A methionine on an exposed β-strand marks this site on the copper chaperone PCu(A)C from Vitreimonas, with more methionines and several charged residues nearby. The binder is an 88-residue minibinder. All structures and outcomes here are computed by a structural model and remain unverified by experiment.

Target sequence: MFPQKIRVVAASIMLAALALAPESAAQQRVGAITIEDPWVATTNPGAEVAGGYVTLRNAGPQPDRLISADSTRAARVELHEMNMDNGVMRMRQVEGIDVPAGGVATLRPGGLHIMFFDIDAQFQEGQRIPVVLHFERAGDVRVDFVARPRLAPGAHNHEH

Starting binder: MIEIIVRQEGNKVIVEVDEDGNEYEMEFNLSELLSEKWVEAEVKKLNDGDRKYVKAKAYLEDGYYLHLKLYNKNGKHRSAPIPFEELD

Modelled complex:
Amino acid sequence: MFPQKIRVVAASIMLAALALAPESAAQQRVGAITIEDPWVATTNPGAEVAGGYVTLRNAGPQPDRLISADSTRAARVELHEMNMDNGVMRMRQVEGIDVPAGGVATLRPGGLHIMFFDIDAQFQEGQRIPVVLHFERAGDVRVDFVARPRLAPGAHNHEH
Amino acid sequence: MIEIIVRQEGNKVIVEVDEDGNEYEMEFNLSELLSEKWVEAEVKKLNDGDRKYVKAKAYLEDGYYLHLKLYNKNGKHRSAPIPFEELD
């Protein structure tokens, strides 16, 4: 019995006809989760830690949870939550980040975030940092986080 | 698991760290931090248990981000960048 690769190629040709549309803003999906705007803050030379941010949209009827992440650019990656309340900052490691059914989890400066420890080199603007996200229900997805300069917390993103 | 609390009382910046139930406290002078250099502080152990950290250094980047290094007795450290909005 010989392989049926010709039938698979024929199906791919039909999908190629749909590829006339530009995919300039393609967002990655894993199961019911859409990965939106993944980025990391740039670091100073010699920095040992960095923050990562992303919006996770769950279109499914079941809740999900980001339970861990990995990167080849860091020895350890942790999930963290930061809160500010009347000038008191609290930062803690969390075991996971819930992504509600039909809802959104927003990782942003001053809130939930991914923390990269013992990075192998400075994160410089425009670099693509490979990250694997591990979801409890949706499974694993490889995502490039793009390095951008971080904004001052009081100027832009500390509204919640 | 680690939890860090940062607060300001006048010219003092007070940092509390809980790492796996081990509680530490350290203080930095804000006026020294504002001179944009690493500032050293003694680390106080608040509860019983092995004292892992004995010294800390902090650096306030651009008035917004407090970088913290916690040193053990052998001079090795761990780092944590900490946004600190009260200083903007």

Initially, binder Ile2, Ile4 and Val6 form backbone hydrogen bonds with target Gln93, Met91 and Met89, respectively. Later binder strands meet target Glu48, Val49, Met115 and Arg150.

## Design 1: position 61

Tyrosine in place of Glu61 is predicted to reduce affinity sharply. The glutamate hydrogen-bonds to target Asn44 and forms a salt bridge with Arg150. Tyrosine lacks the charge for that bridge, and the model finds no reliable placement for the binder.

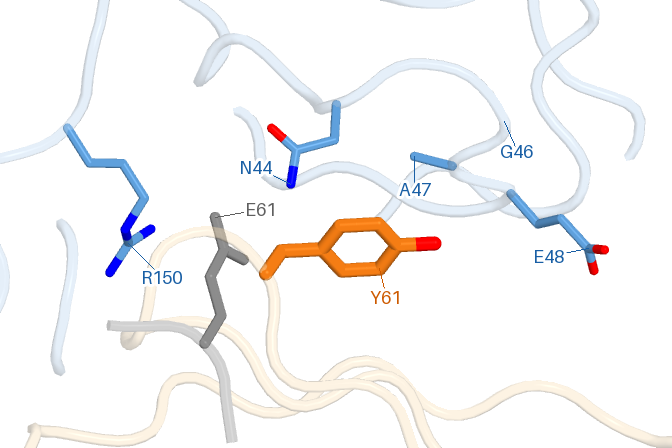
Tyrosine in place of Glu61 near target Asn44, Glu48 and Arg150, with the old side chain gray, the new one orange and target residues blue. Here and below, any dashes link polar atoms that lie close in one sampled model; the text counts only contacts that most of the models share.

## Design 2: position 61

With proline in place of Glu61, predicted target engagement falls below that of the starting design. The binding geometry is again uncertain. Two very different uncharged replacements both fare worse, suggesting that the carboxylate matters.

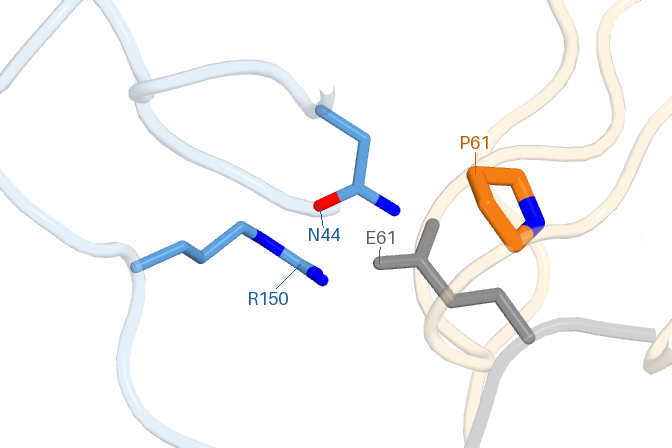
Proline in place of Glu61, with target Asn44 and Arg150.

## Design 3: position 1

The variant with histidine in place of Met1 underperforms the starting design in predicted binding. The flexible terminal methionine lies against target Gln93 and Glu95. A stiffer, more polar ring may fit less well, although no dependable complex emerges to show this.

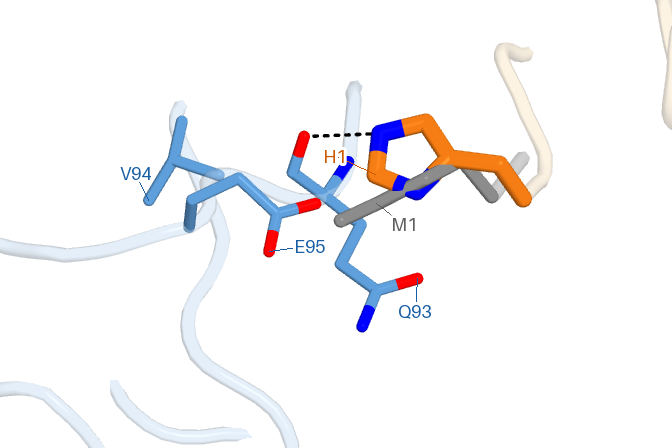
Histidine in place of Met1, beside target Gln93, Val94 and Glu95.

## Design 4: position 80

Phenylalanine in place of Ala80 improves predicted affinity. Alanine, on the binder's seventh strand, only grazes target Met91, whereas the ring rests against both Met91 and Phe117, probably covering hydrophobic surface that a methyl group cannot reach. Binder Arg7 and Pro83 gain contacts with target Val88 and Met89, respectively, while Val6 stops packing against Met89. The edit is carried forward.

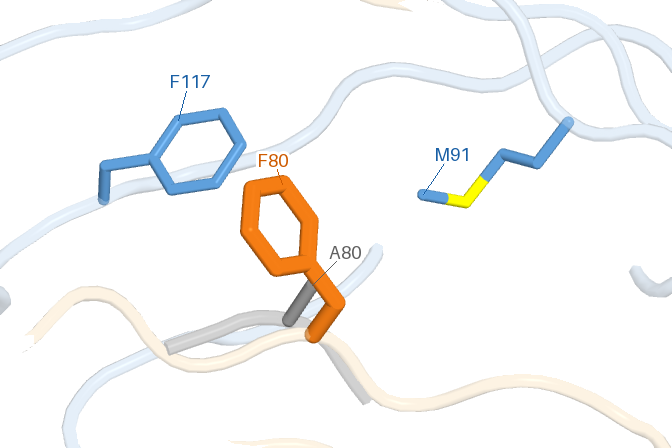
Phenylalanine in place of Ala80, with target Met91 and Phe117.

## Design 5: positions 2, 6 and 61

Proline in place of Ile2, threonine in place of Val6 and aspartate in place of Glu61 are together strongly affinity-reducing in the model, which cannot place the binder with confidence. Proline lacks the amide hydrogen used in strand pairing, and the shorter aspartate may not reach target Arg150. Neither explanation is tested separately.

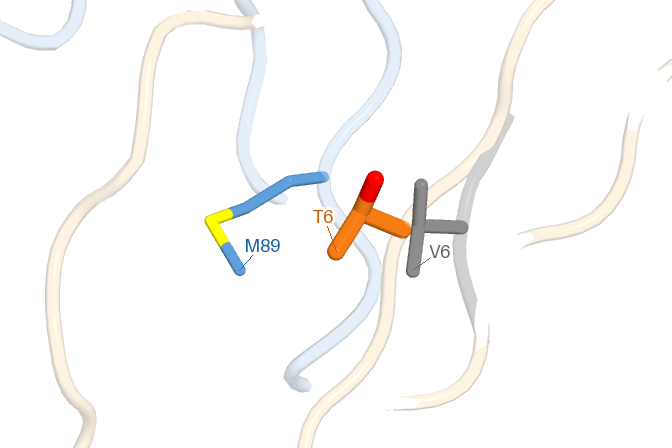
Threonine in place of Val6, beside target Met89.

## Design 6: positions 4, 6 and 78

Threonine in place of Ile4, serine in place of Val6 and lysine in place of Arg78 reduce predicted engagement relative to the best design so far. The backbone pairing survives, and Thr4 trades packing against target Met91 for another hydrogen bond to its backbone. Lys78 loses the arginine's salt bridge with target Glu78. The binder shifts, gaining some packing elsewhere but separating its Glu61 from target Arg150 and its Phe80 from Met91. Pairing alone appears insufficient to hold it in position.

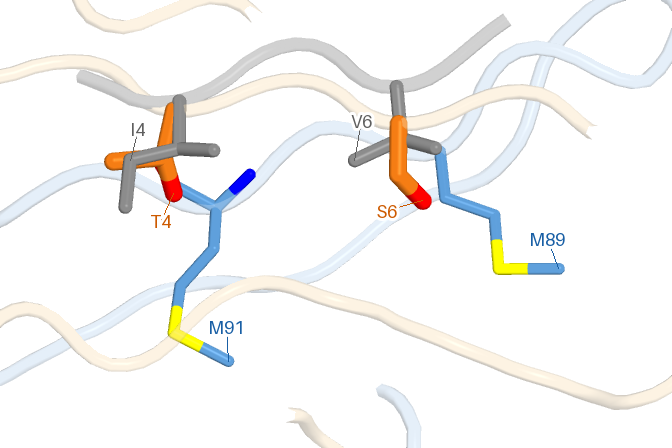
Threonine in place of Ile4 and serine in place of Val6, with target Met89 and Met91.

## Design 7: positions 1, 5 and 83

The variant with leucine in place of Met1, methionine in place of Ile5 and isoleucine in place of Pro83 trails the best design so far in modelled binding. Leu1 keeps target Gln93 but loses Val94 and Glu95, while Ile83 keeps target Met82 but loses Met89. These losses may outweigh the new contacts of binder Met5 with target Val88 and binder Ile82 with target Met82.

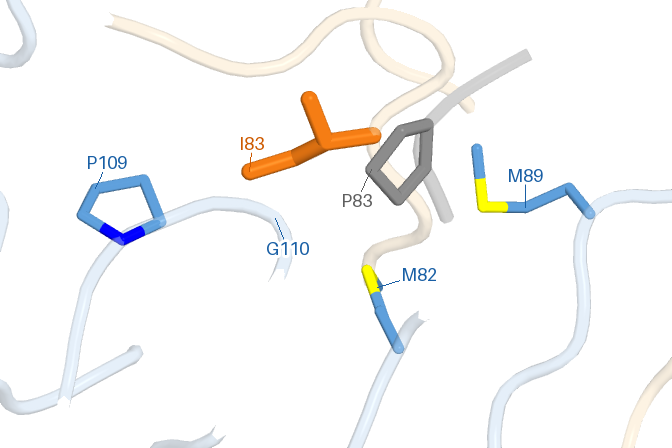
Isoleucine in place of Pro83, near target Met82 and Met89.

## Design 8: positions 64, 79 and 80

Lysine in place of Tyr64, alanine in place of Ser79 and glutamine in place of Phe80 greatly improve predicted affinity. Lys64 gives up the tyrosine's packing against target Pro153 and His156 and merely brushes Ala152. Ala79 rests against target Glu48, to which serine formed a hydrogen bond. Gln80 retains target Met91 but leaves Phe117, which binder Arg78 now contacts. That rearrangement may help, though the contacts do not readily explain so large a gain. All three edits are carried forward.

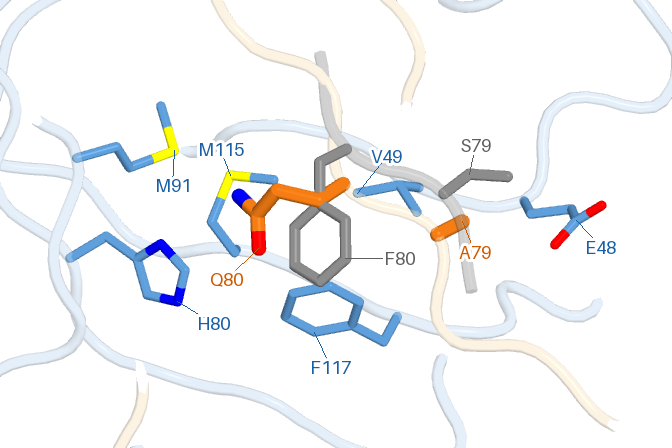
Glutamine in place of Phe80 and alanine in place of Ser79, with target Glu48, Met91 and Phe117.

## Design 9: positions 3, 6 and 79

Tryptophan in place of Glu3, methionine in place of Val6 and phenylalanine in place of Ala79 are predicted to lower affinity substantially. Met6 adds packing against target Met89, and Phe79 extends from target Glu48 to Val49. However, Trp3 keeps only target Arg92, forfeiting the salt bridge with Arg90. Binder His77 and Arg78 also lose packing against target Glu48 and Phe117, respectively. The added hydrophobic contact apparently does not compensate.

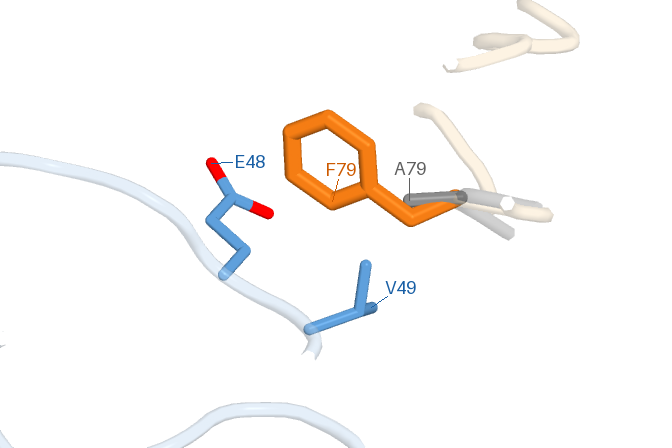
Phenylalanine in place of Ala79, beside target Glu48 and Val49.

## Design 10: position 67

With tyrosine in place of His67, predicted engagement is far below that of the best design so far. The histidine, on the sixth strand, has no stable target contact, and tyrosine only skims target Arg150. Binder Val6 even regains packing against target Met89, so the contacts leave the drop unexplained.

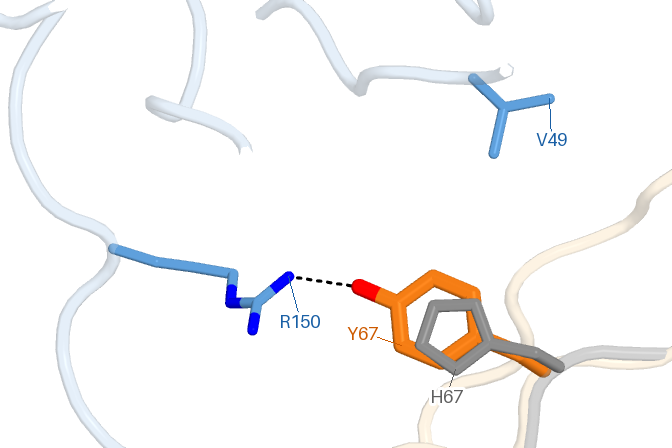
Tyrosine in place of His67, with target Val49 and Arg150.

## Design 11: position 80

The variant with phenylalanine in place of Gln80 underperforms the best design so far in predicted binding. Both residues contact target Met91, but the ring also reaches Phe117, and binder Arg78 loses its contact there. This isolates a benefit from glutamine, which plausibly reaches farther than alanine while leaving Phe117 available to the arginine.

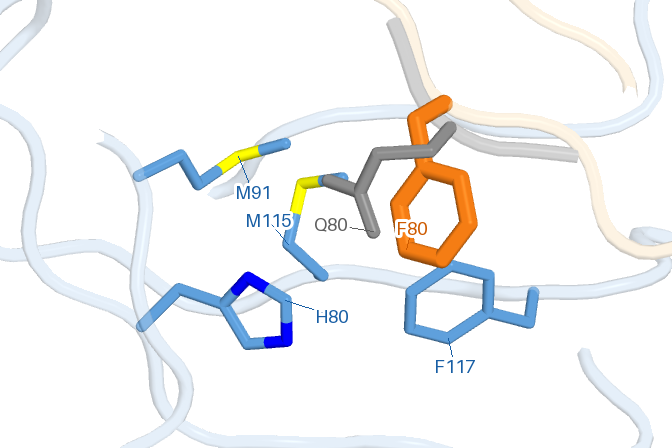
Phenylalanine in place of Gln80, with target His80, Met91, Met115 and Phe117.

## Design 12: positions 2, 69 and 79

Arginine in place of Ile2, tyrosine in place of Lys69 and isoleucine in place of Ala79 greatly weaken predicted affinity. Arg2 preserves the backbone pairing and forms a salt bridge with target Glu78, but approaches the like-charged Arg76. Tyr69 loses the lysine's salt bridge with target Glu48. Ile79 adds contact with target Val49, and binder Arg78 again leaves target Phe117. Any of these edits could contribute.

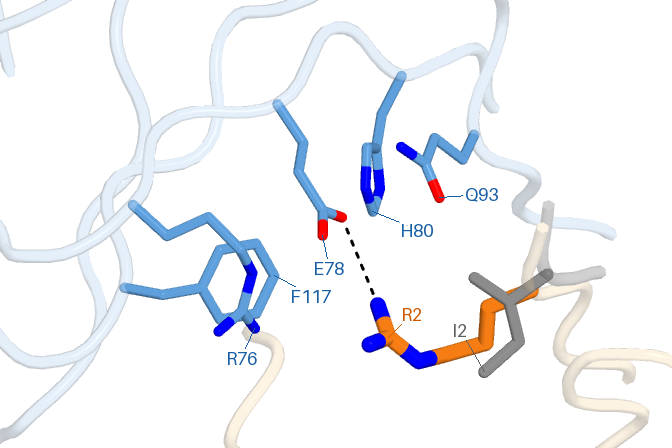
Arginine in place of Ile2, near target Arg76, Glu78 and Gln93.

## Design 13: positions 5, 61 and 86

Arginine in place of Ile5, arginine in place of Glu61 and tyrosine in place of Glu86 are markedly affinity-reducing in the model. The binder adopts a different orientation, with Arg5 against target Val88 instead of Arg90. Arg61 loses target Asn44 and Arg150, and position 86 has no lasting contact before or after. Repulsion from the two target arginines is a plausible cause.

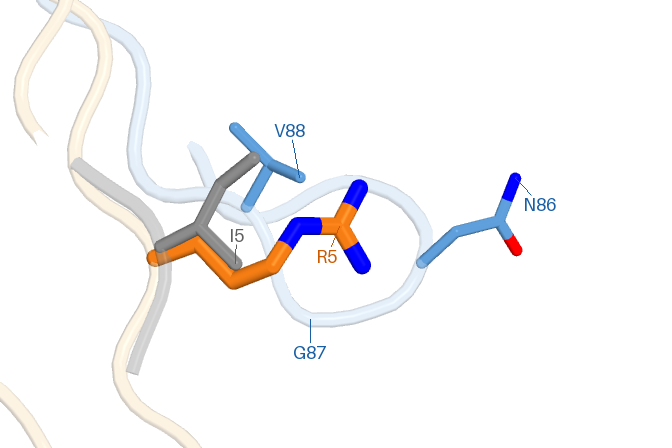
Arginine in place of Ile5 near target Asn86, Gly87 and Val88, with the old binder superimposed on the new pose.

## Design 14: position 5

With valine in place of Ile5, predicted engagement is comparable to that of the best design so far. Both β-branched residues suit a strand and lie against target Arg90, although binder Glu3 loses its packing there. The extra carbon seems dispensable, and Ile5 stays.

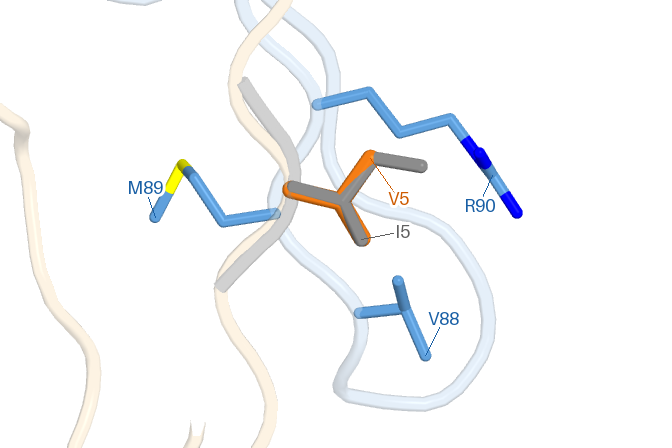
Valine in place of Ile5, with target Val88, Met89 and Arg90.

## Design 15: positions 1, 3 and 65

The variant with serine in place of Met1, alanine in place of Glu3 and tryptophan in place of Tyr65 falls far short of the best design so far in predicted binding. No reliable complex is obtained. The smaller residues probably sacrifice packing along target Gln93 to Glu95 and the Arg90 salt bridge, while tryptophan may fit against target Arg150 differently from tyrosine.

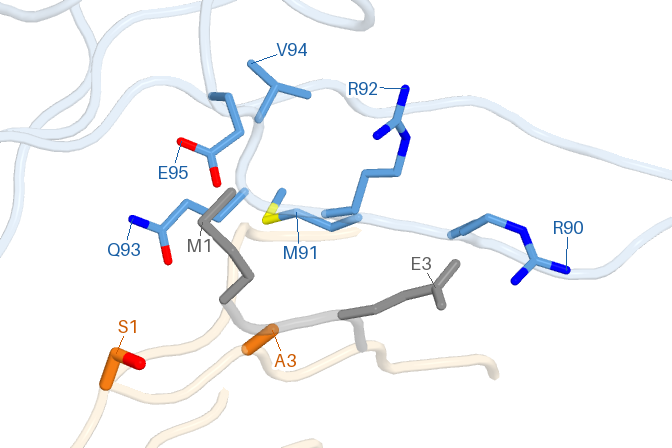
Alanine in place of Glu3 and serine in place of Met1 along target Arg90 to Glu95, with the variant superimposed on the earlier design's pose.

## What the predictions favor

Design 8 is the best overall, with a confidently modelled interface and much stronger predicted binding than the start. It carries lysine in place of Tyr64, alanine in place of Ser79 and glutamine in place of Ala80.

Final binder: MIEIIVRQEGNKVIVEVDEDGNEYEMEFNLSELLSEKWVEAEVKKLNDGDRKYVKAKAYLEDGKYLHLKLYNKNGKHRAQPIPFEELD

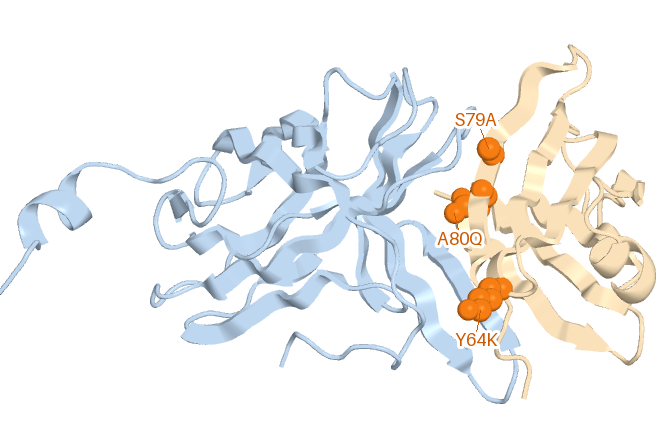
The final complex, with the target pale blue, the binder pale orange and side chains that differ from the start as orange spheres.

The predictions favor a binder strand that pairs with target Met89, Met91 and Gln93, with methionine at position 1 and isoleucine or valine at 5. Charge complementarity surrounds it: binder Glu61 meets target Arg150, Glu3 meets Arg90, Lys69 meets Glu48, and Arg78 meets Glu78. Of these, only Glu61 is tested alone.

At binder position 80, glutamine against target Met91 is preferred to phenylalanine, apparently because Arg78 can then reach target Phe117. Binder Pro81, Ile82 and Pro83 cover target Val49, Met115, Met89 and Met82. The predictions argue against removing the Glu61 carboxylate or placing histidine at 1 or tyrosine at 67. More tentatively, from combined edits, they also disfavor proline in the pairing strand, bulky residues at 79 and new positive charges facing the target's arginines.